Interviewer: The target is a putative pterin-4-alpha-carbinolamine dehydratase from Flavobacteriales.

Target sequence: MYHLEDFKTKVKALNLNWEYKNNGIYKEFILNDFKEALSFMNQVGELAEIQNHHPKWTNLYNKVQIYLTTHDFNGITDKDFNLALGIDQIFSKL

Starting minibinder sequence: DFVDEARAAIREMFKAEPPTAESVEEMREFVRRAKERGVSPRIIELFEISYDVGLKVYEESLKENQ

In silico complex, binder last:
Amino acid sequence: MYHLEDFKTKVKALNLNWEYKNNGIYKEFILNDFKEALSFMNQVGELAEIQNHHPKWTNLYNKVQIYLTTHDFNGITDKDFNLALGIDQIFSKL
Amino acid sequence: DFVDEARAAIREMFKAEPPTAESVEEMREFVRRAKERGVSPRIIELFEISYDVGLKVYEESLKENQ
């Protein structure tokens, strides 16, 4: 349950660089090519299944745009931050 | 089976907000056991990522009470 001010505090505490957008959090990832983008998305998909929380996302060639929100709350929850942290770690290990 | 048990442990760890010390420790043991059993590197990496996230969130919760 995070409004904008609480979001800024939590993002700083977790050292996240995701953007507040439309009652959710957003980040664009730039991969080297389509093959790497697809591999990244597959790993994110596996993590999303494990956490039982799933992104709204778009892929265009080497770009993957990921939007996280908690639909039942219509806002940001810890589930969004937990998945964002894991996504950042997947990307950092590519 | 073991992989399914590890997935369940991850889901339980993230149900608590923040994760409990016990759930984080349990997940650490699942990662160690996954490496010993020779579970695929991709699956081990996903378990390690989940553990690292849970640990980070738990540690930050302790700082909020300092």

Designer: Every structure and binding outcome here is computed, not measured.

Interviewer: The first trial is E17H. The binder's loop residue E17 lies against target D78, which is also negative. Is the variant predicted to bind better?

Designer: No, far worse, with no reliable docked arrangement. Removing a like charge sounds helpful, and the contacts don't explain this loss. The starting design remains the incumbent.

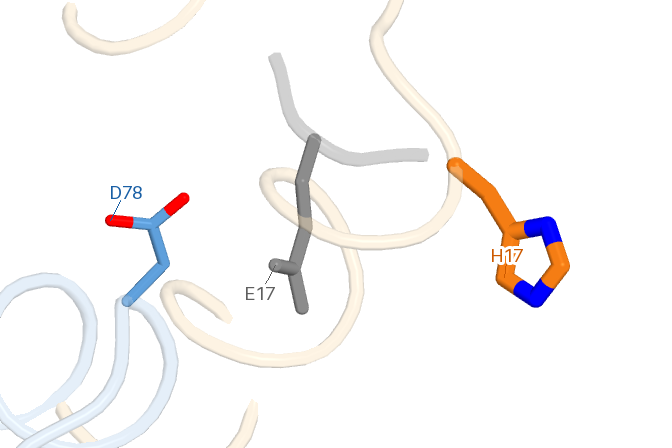
E17H overlaid on the earlier pose near target D78, with the old side chain gray, the new one orange and target residues blue. Only one of the repeated predictions is pictured each time, with dashes for its possible hydrogen bonds; some don't hold up in repeat predictions, and the text doesn't count them.

Interviewer: F30Y changes a residue in binder helix 2 that has no consistent target contact. Stronger, weaker or unchanged?

Designer: Stronger, by prediction, so it becomes the incumbent. Y30 has no consistent contact either. Its hydroxyl may help the binder's own fold, but that is conjecture.

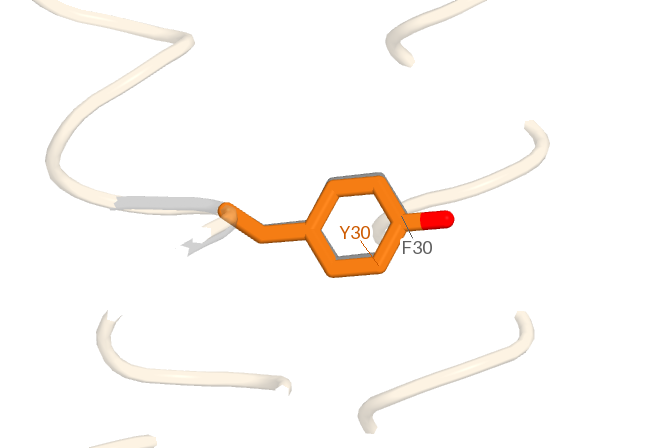
F30Y, with no target residue near enough to draw.

Interviewer: In helix 3, binder D52 grazes target Q89 and K93. Does D52Y loosen the hold?

Designer: No, the predicted hold is about the same. The ring rests on target Q89, perhaps only making up for the lost negative charge near K93. The incumbent stays.

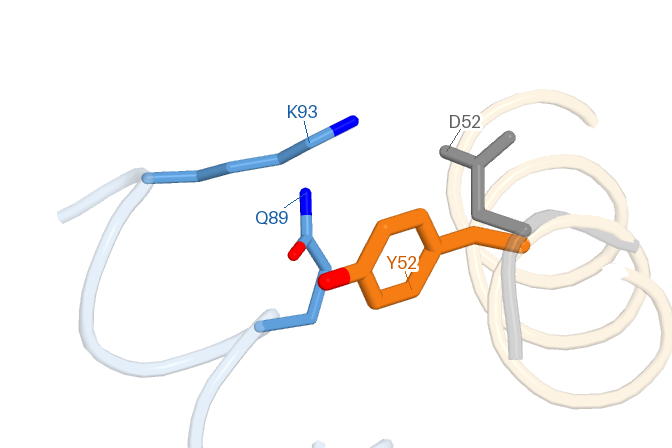
D52Y with target Q89 and K93.

Interviewer: E17Q+E60M alters the loop beside target D78 and a helix 3 glutamate lying on target A13 and L14. Is this a better binder?

Designer: No, it is predicted worse and is dropped. Q17 still meets target D78, while M60 keeps both neighbours and adds target K10. Less repulsion and an extra contact don't account for a loss, and either substitution could be responsible.

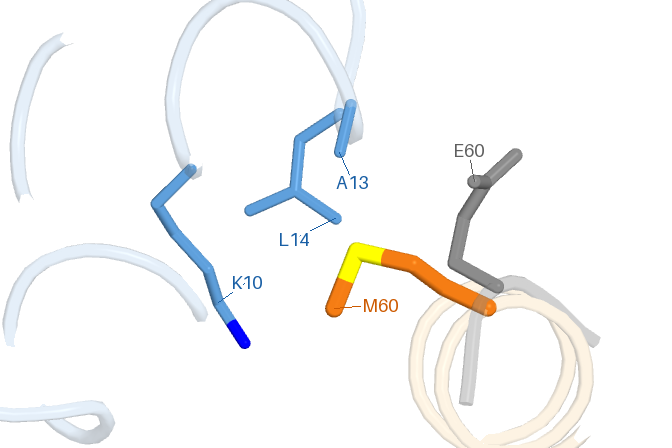
E60M with target K10, A13 and L14.

Interviewer: V53L+E60Q pairs another change at that glutamate with one at binder V53, which sits against target N82 and L85 from helix 3. How would you classify it?

Designer: As a much weaker predicted binder, with no dependable pose, so it is discarded. Leucine may be too long for the space valine fills, though this pair cannot establish that.

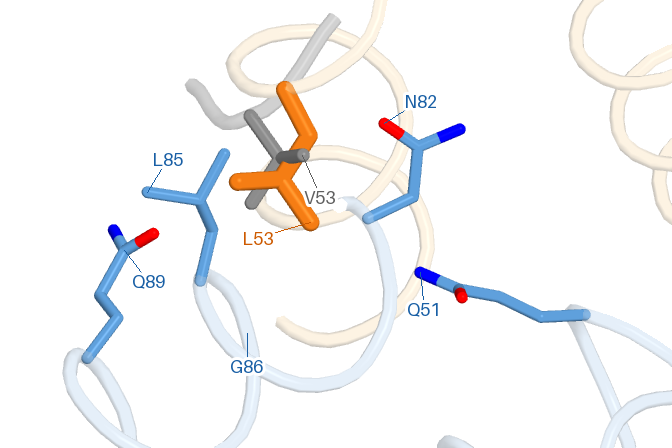
V53L with target Q51, N82, L85, G86 and Q89.

Interviewer: Next is R11Y+E17Q+I49K. Binder R11, in helix 1, hydrogen-bonds to the backbone of target E49 and I50. E17 adjoins target D78, and binder I49, in helix 3, contacts target G86, Q89 and I90. Does the grip suffer?

Designer: Yes, the predicted grip falls sharply and no convincing complex forms, so the incumbent stays. Tyrosine cannot reproduce arginine's multiple hydrogen-bond donors, and lysine brings charge to a largely nonpolar patch. Either could be costly.

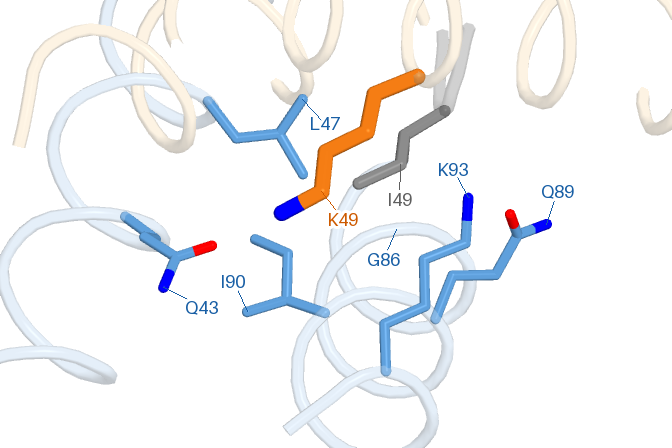
I49K overlaid on the earlier pose, with target Q43, L47, G86, Q89, I90 and K93.

Interviewer: Consider F14M+L46Y+K56R. Binder F14, in helix 1, lies on target Q51 and N82. In helix 3, L46 meets target E46 and I50, and K56 meets target L14 and L85. Is binding expected to improve?

Designer: No, it is expected to be far worse, with the binder's placement uncertain, and we keep none of them. Losing the flat ring at 14 or crowding position 46 might disturb the fit, but the effects can't be separated.

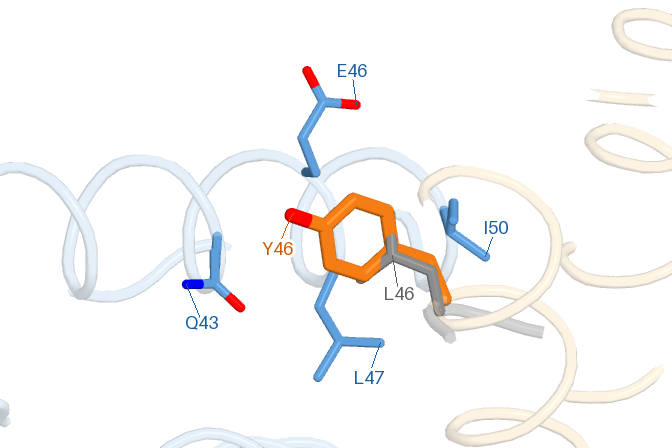
L46Y with target Q43, E46, L47 and I50.

Interviewer: In R7I+D52N+K56Q, helix 1's R7 starts against target I50, D52 skims target Q89 and K93, and K56 rests on target L14 and L85. Stronger, weaker or neither?

Designer: Predicted stronger, and all three enter the incumbent. Binder I7 only brushes target I50, but binder N52 hydrogen-bonds to target Q89. Q56 bonds to the backbone of target L14 while staying against L85. Amides can both donate and accept hydrogen bonds, which may suit this surface, though the credit belongs to the set.

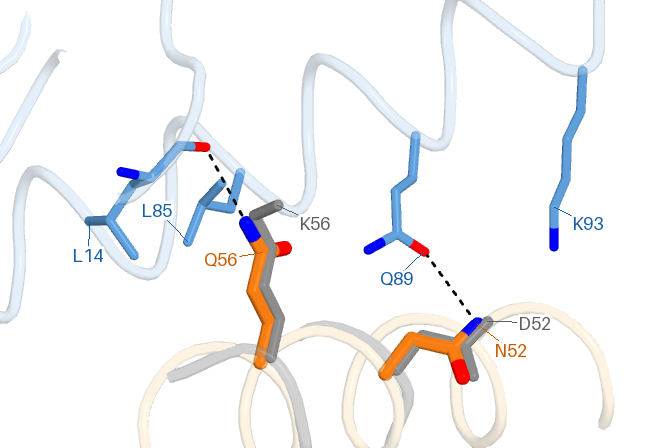
K56Q and D52N with target L14, L85, Q89 and K93.

Interviewer: E17K+S50A+E60Q changes the glutamate by target D78, a helix 3 serine just reaching target L47 and I50, and the glutamate on target A13 and L14. Is the hold reduced?

Designer: Yes, greatly, in the prediction, which finds no trustworthy pose. Lysine might have paired with target D78, but any such benefit fails to rescue this combination, and the cause is unclear. The incumbent stands.

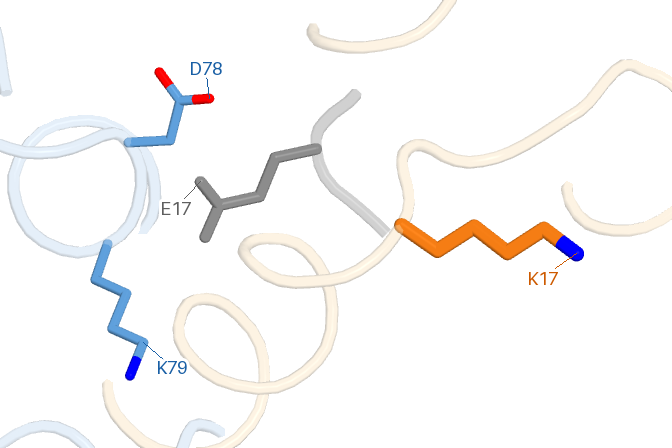
E17K overlaid on the earlier pose, with target D78 and K79.

Interviewer: I10V+S50N changes that same serine and binder I10, which leans on target I50 from helix 1. Is it the better binder?

Designer: Yes, predicted better, making it the incumbent. V10 keeps the contact with target I50, and binder N50 hydrogen-bonds to target Q51. Asparagine's longer reach plausibly helps, although valine may contribute too.

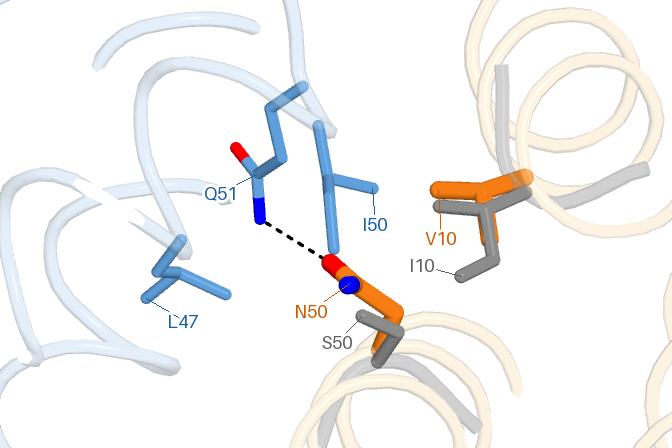
S50N and I10V with target L47, I50 and Q51.

Interviewer: Then V10Y+E17D+I49F. Binder V10 touches target I50, E17 touches target D78, and I49 touches target L47, G86 and Q89. Where does it fall?

Designer: Among the much weaker predicted binders, without a settled pose, so it is set aside. Two aromatic rings replace compact branched side chains and may overfill the interface. The shorter acid at 17 could also matter.

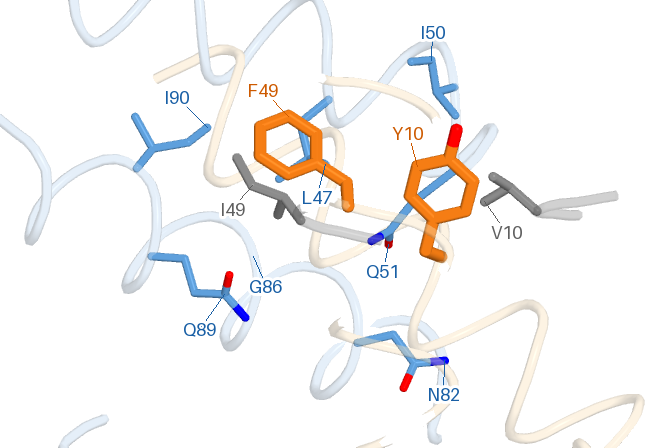
I49F and V10Y overlaid on the earlier pose, with target L47, I50, Q51, N82, G86, Q89 and I90.

Interviewer: Does E17P, replacing only the loop glutamate next to target D78, weaken the grip?

Designer: No, the computed grip is essentially unchanged, and the incumbent keeps E17. Proline still lies against target D78. The acid therefore seems dispensable and its repulsion minor. Loop shape may matter more, though why histidine fares so differently is unresolved.

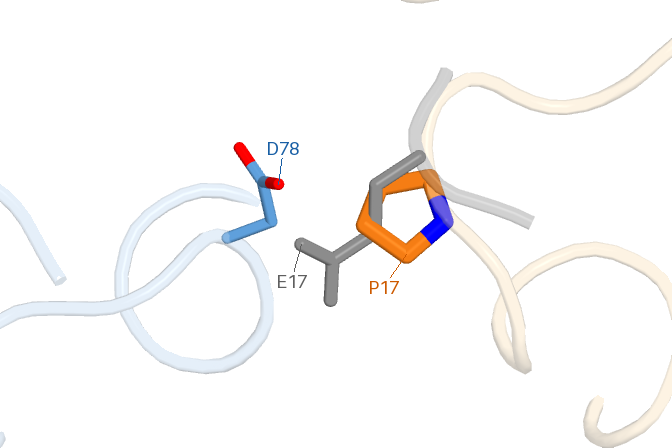
E17P with target D78.

Interviewer: I7K+E60Q replaces binder I7, lightly touching target I50, and E60, on target A13 and L14. Is it predicted to bind better?

Designer: No, comparably, so neither is adopted. K7 and binder F47 now both lie against target I50, and Q60 keeps the glutamate's partners. Since E60Q is tolerated here, suspicion shifts toward its companions in earlier trials, including V53L, although the background differs.

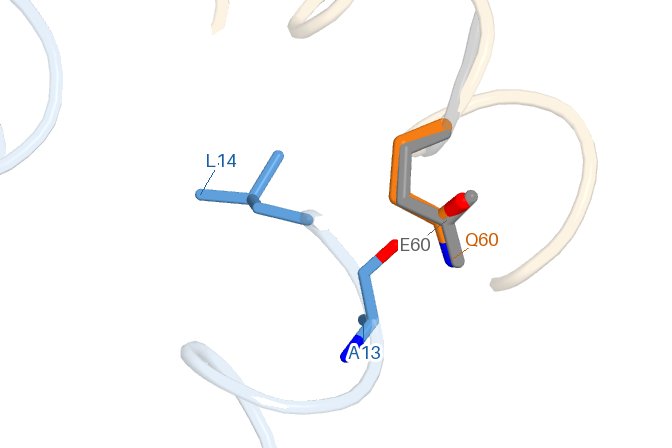
E60Q with target A13 and L14.

Interviewer: With R11L+V53A, the binder's arginine bonds to the backbone of target E49 and I50 and touches target N52, while its valine meets target N82 and L85. Stronger, weaker or level?

Designer: Far weaker by prediction, with no credible pose, and it is not kept. Leucine's side chain cannot hydrogen-bond, and alanine may leave a gap. Either could explain it.

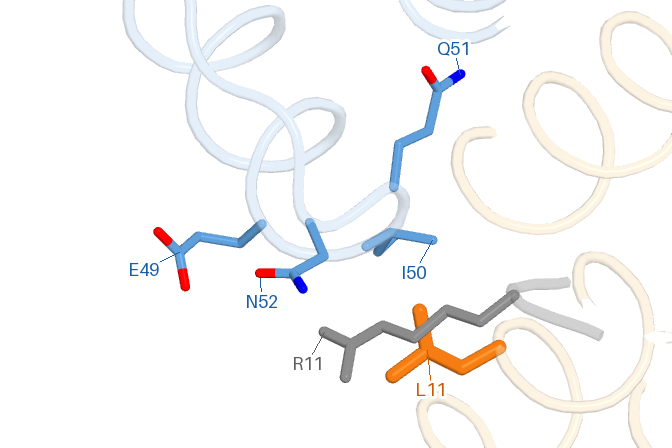
R11L with target E49, I50, Q51 and N52.

Interviewer: Binder I44, in helix 3, makes no lasting target contact. Does I44T reduce the hold?

Designer: No, the modelled hold is about equal. Threonine also stays clear of the target, probably explaining the indifference. The incumbent is unchanged.

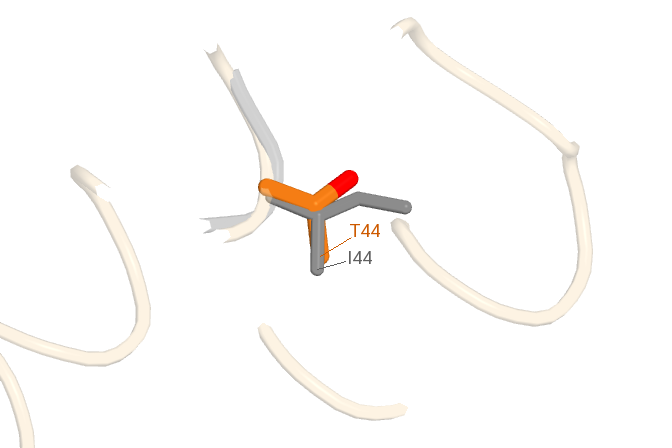
I44T, with no target residue within drawing range.

Interviewer: R11L+N50H replaces the arginine engaging target E49, I50 and N52, and the asparagine bonded to target Q51. Does it bind better?

Designer: No, it is predicted far worse and docks unreliably, so the incumbent stays. Two hydrogen-bonding contacts are disturbed at once. Every variant lacking R11 loses its pose, which suggests an anchor, but R11 is never changed alone.

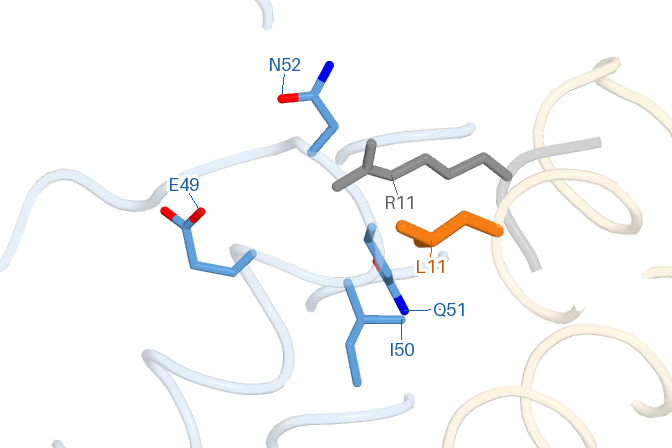
R11L beside target E49, I50, Q51 and N52.

Interviewer: Which design is best overall?

Designer: The one carrying R7I+I10V+F30Y+S50N+D52N+K56Q, predicted to bind far better than the start, with a confidently modelled interface.

Its sequence: DFVDEAIAAVREMFKAEPPTAESVEEMREYVRRAKERGVSPRIIELFEINYNVGLQVYEESLKENQ

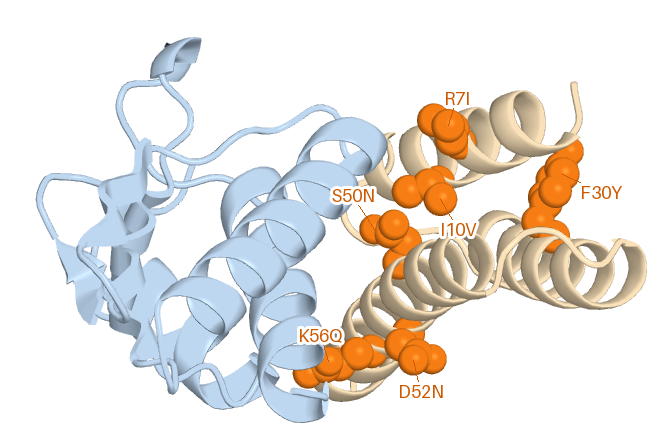
The final complex, with the target pale blue, the binder pale orange and side chains differing from the start as orange spheres.

Interviewer: What does this target want from a binder?

Designer: The predictions favor moderately sized nonpolar side chains on helices 1 and 3. Binder V10 and L46 cover target I50, I49 meets target L47, G86 and Q89, and V53 meets target N82 and L85. Binder F14 adds a ring against target Q51 and N82.

Polar contacts complete the interface. The predictions favor arginine at binder 11 for the backbone of target E49 and I50, and amides at 50 and 56 for target Q51 and the L14 backbone. Binder E45 forms a salt bridge with target K93, and E60 rests on target A13 and L14. They also favor keeping asparagine at 52 and, away from the interface, tyrosine at 30.

They disfavor histidine at 17. Less certainly, because these substitutions come in groups, they disfavor replacing R11, putting large rings at 10, 46 or 49, charging 49, or resizing V53.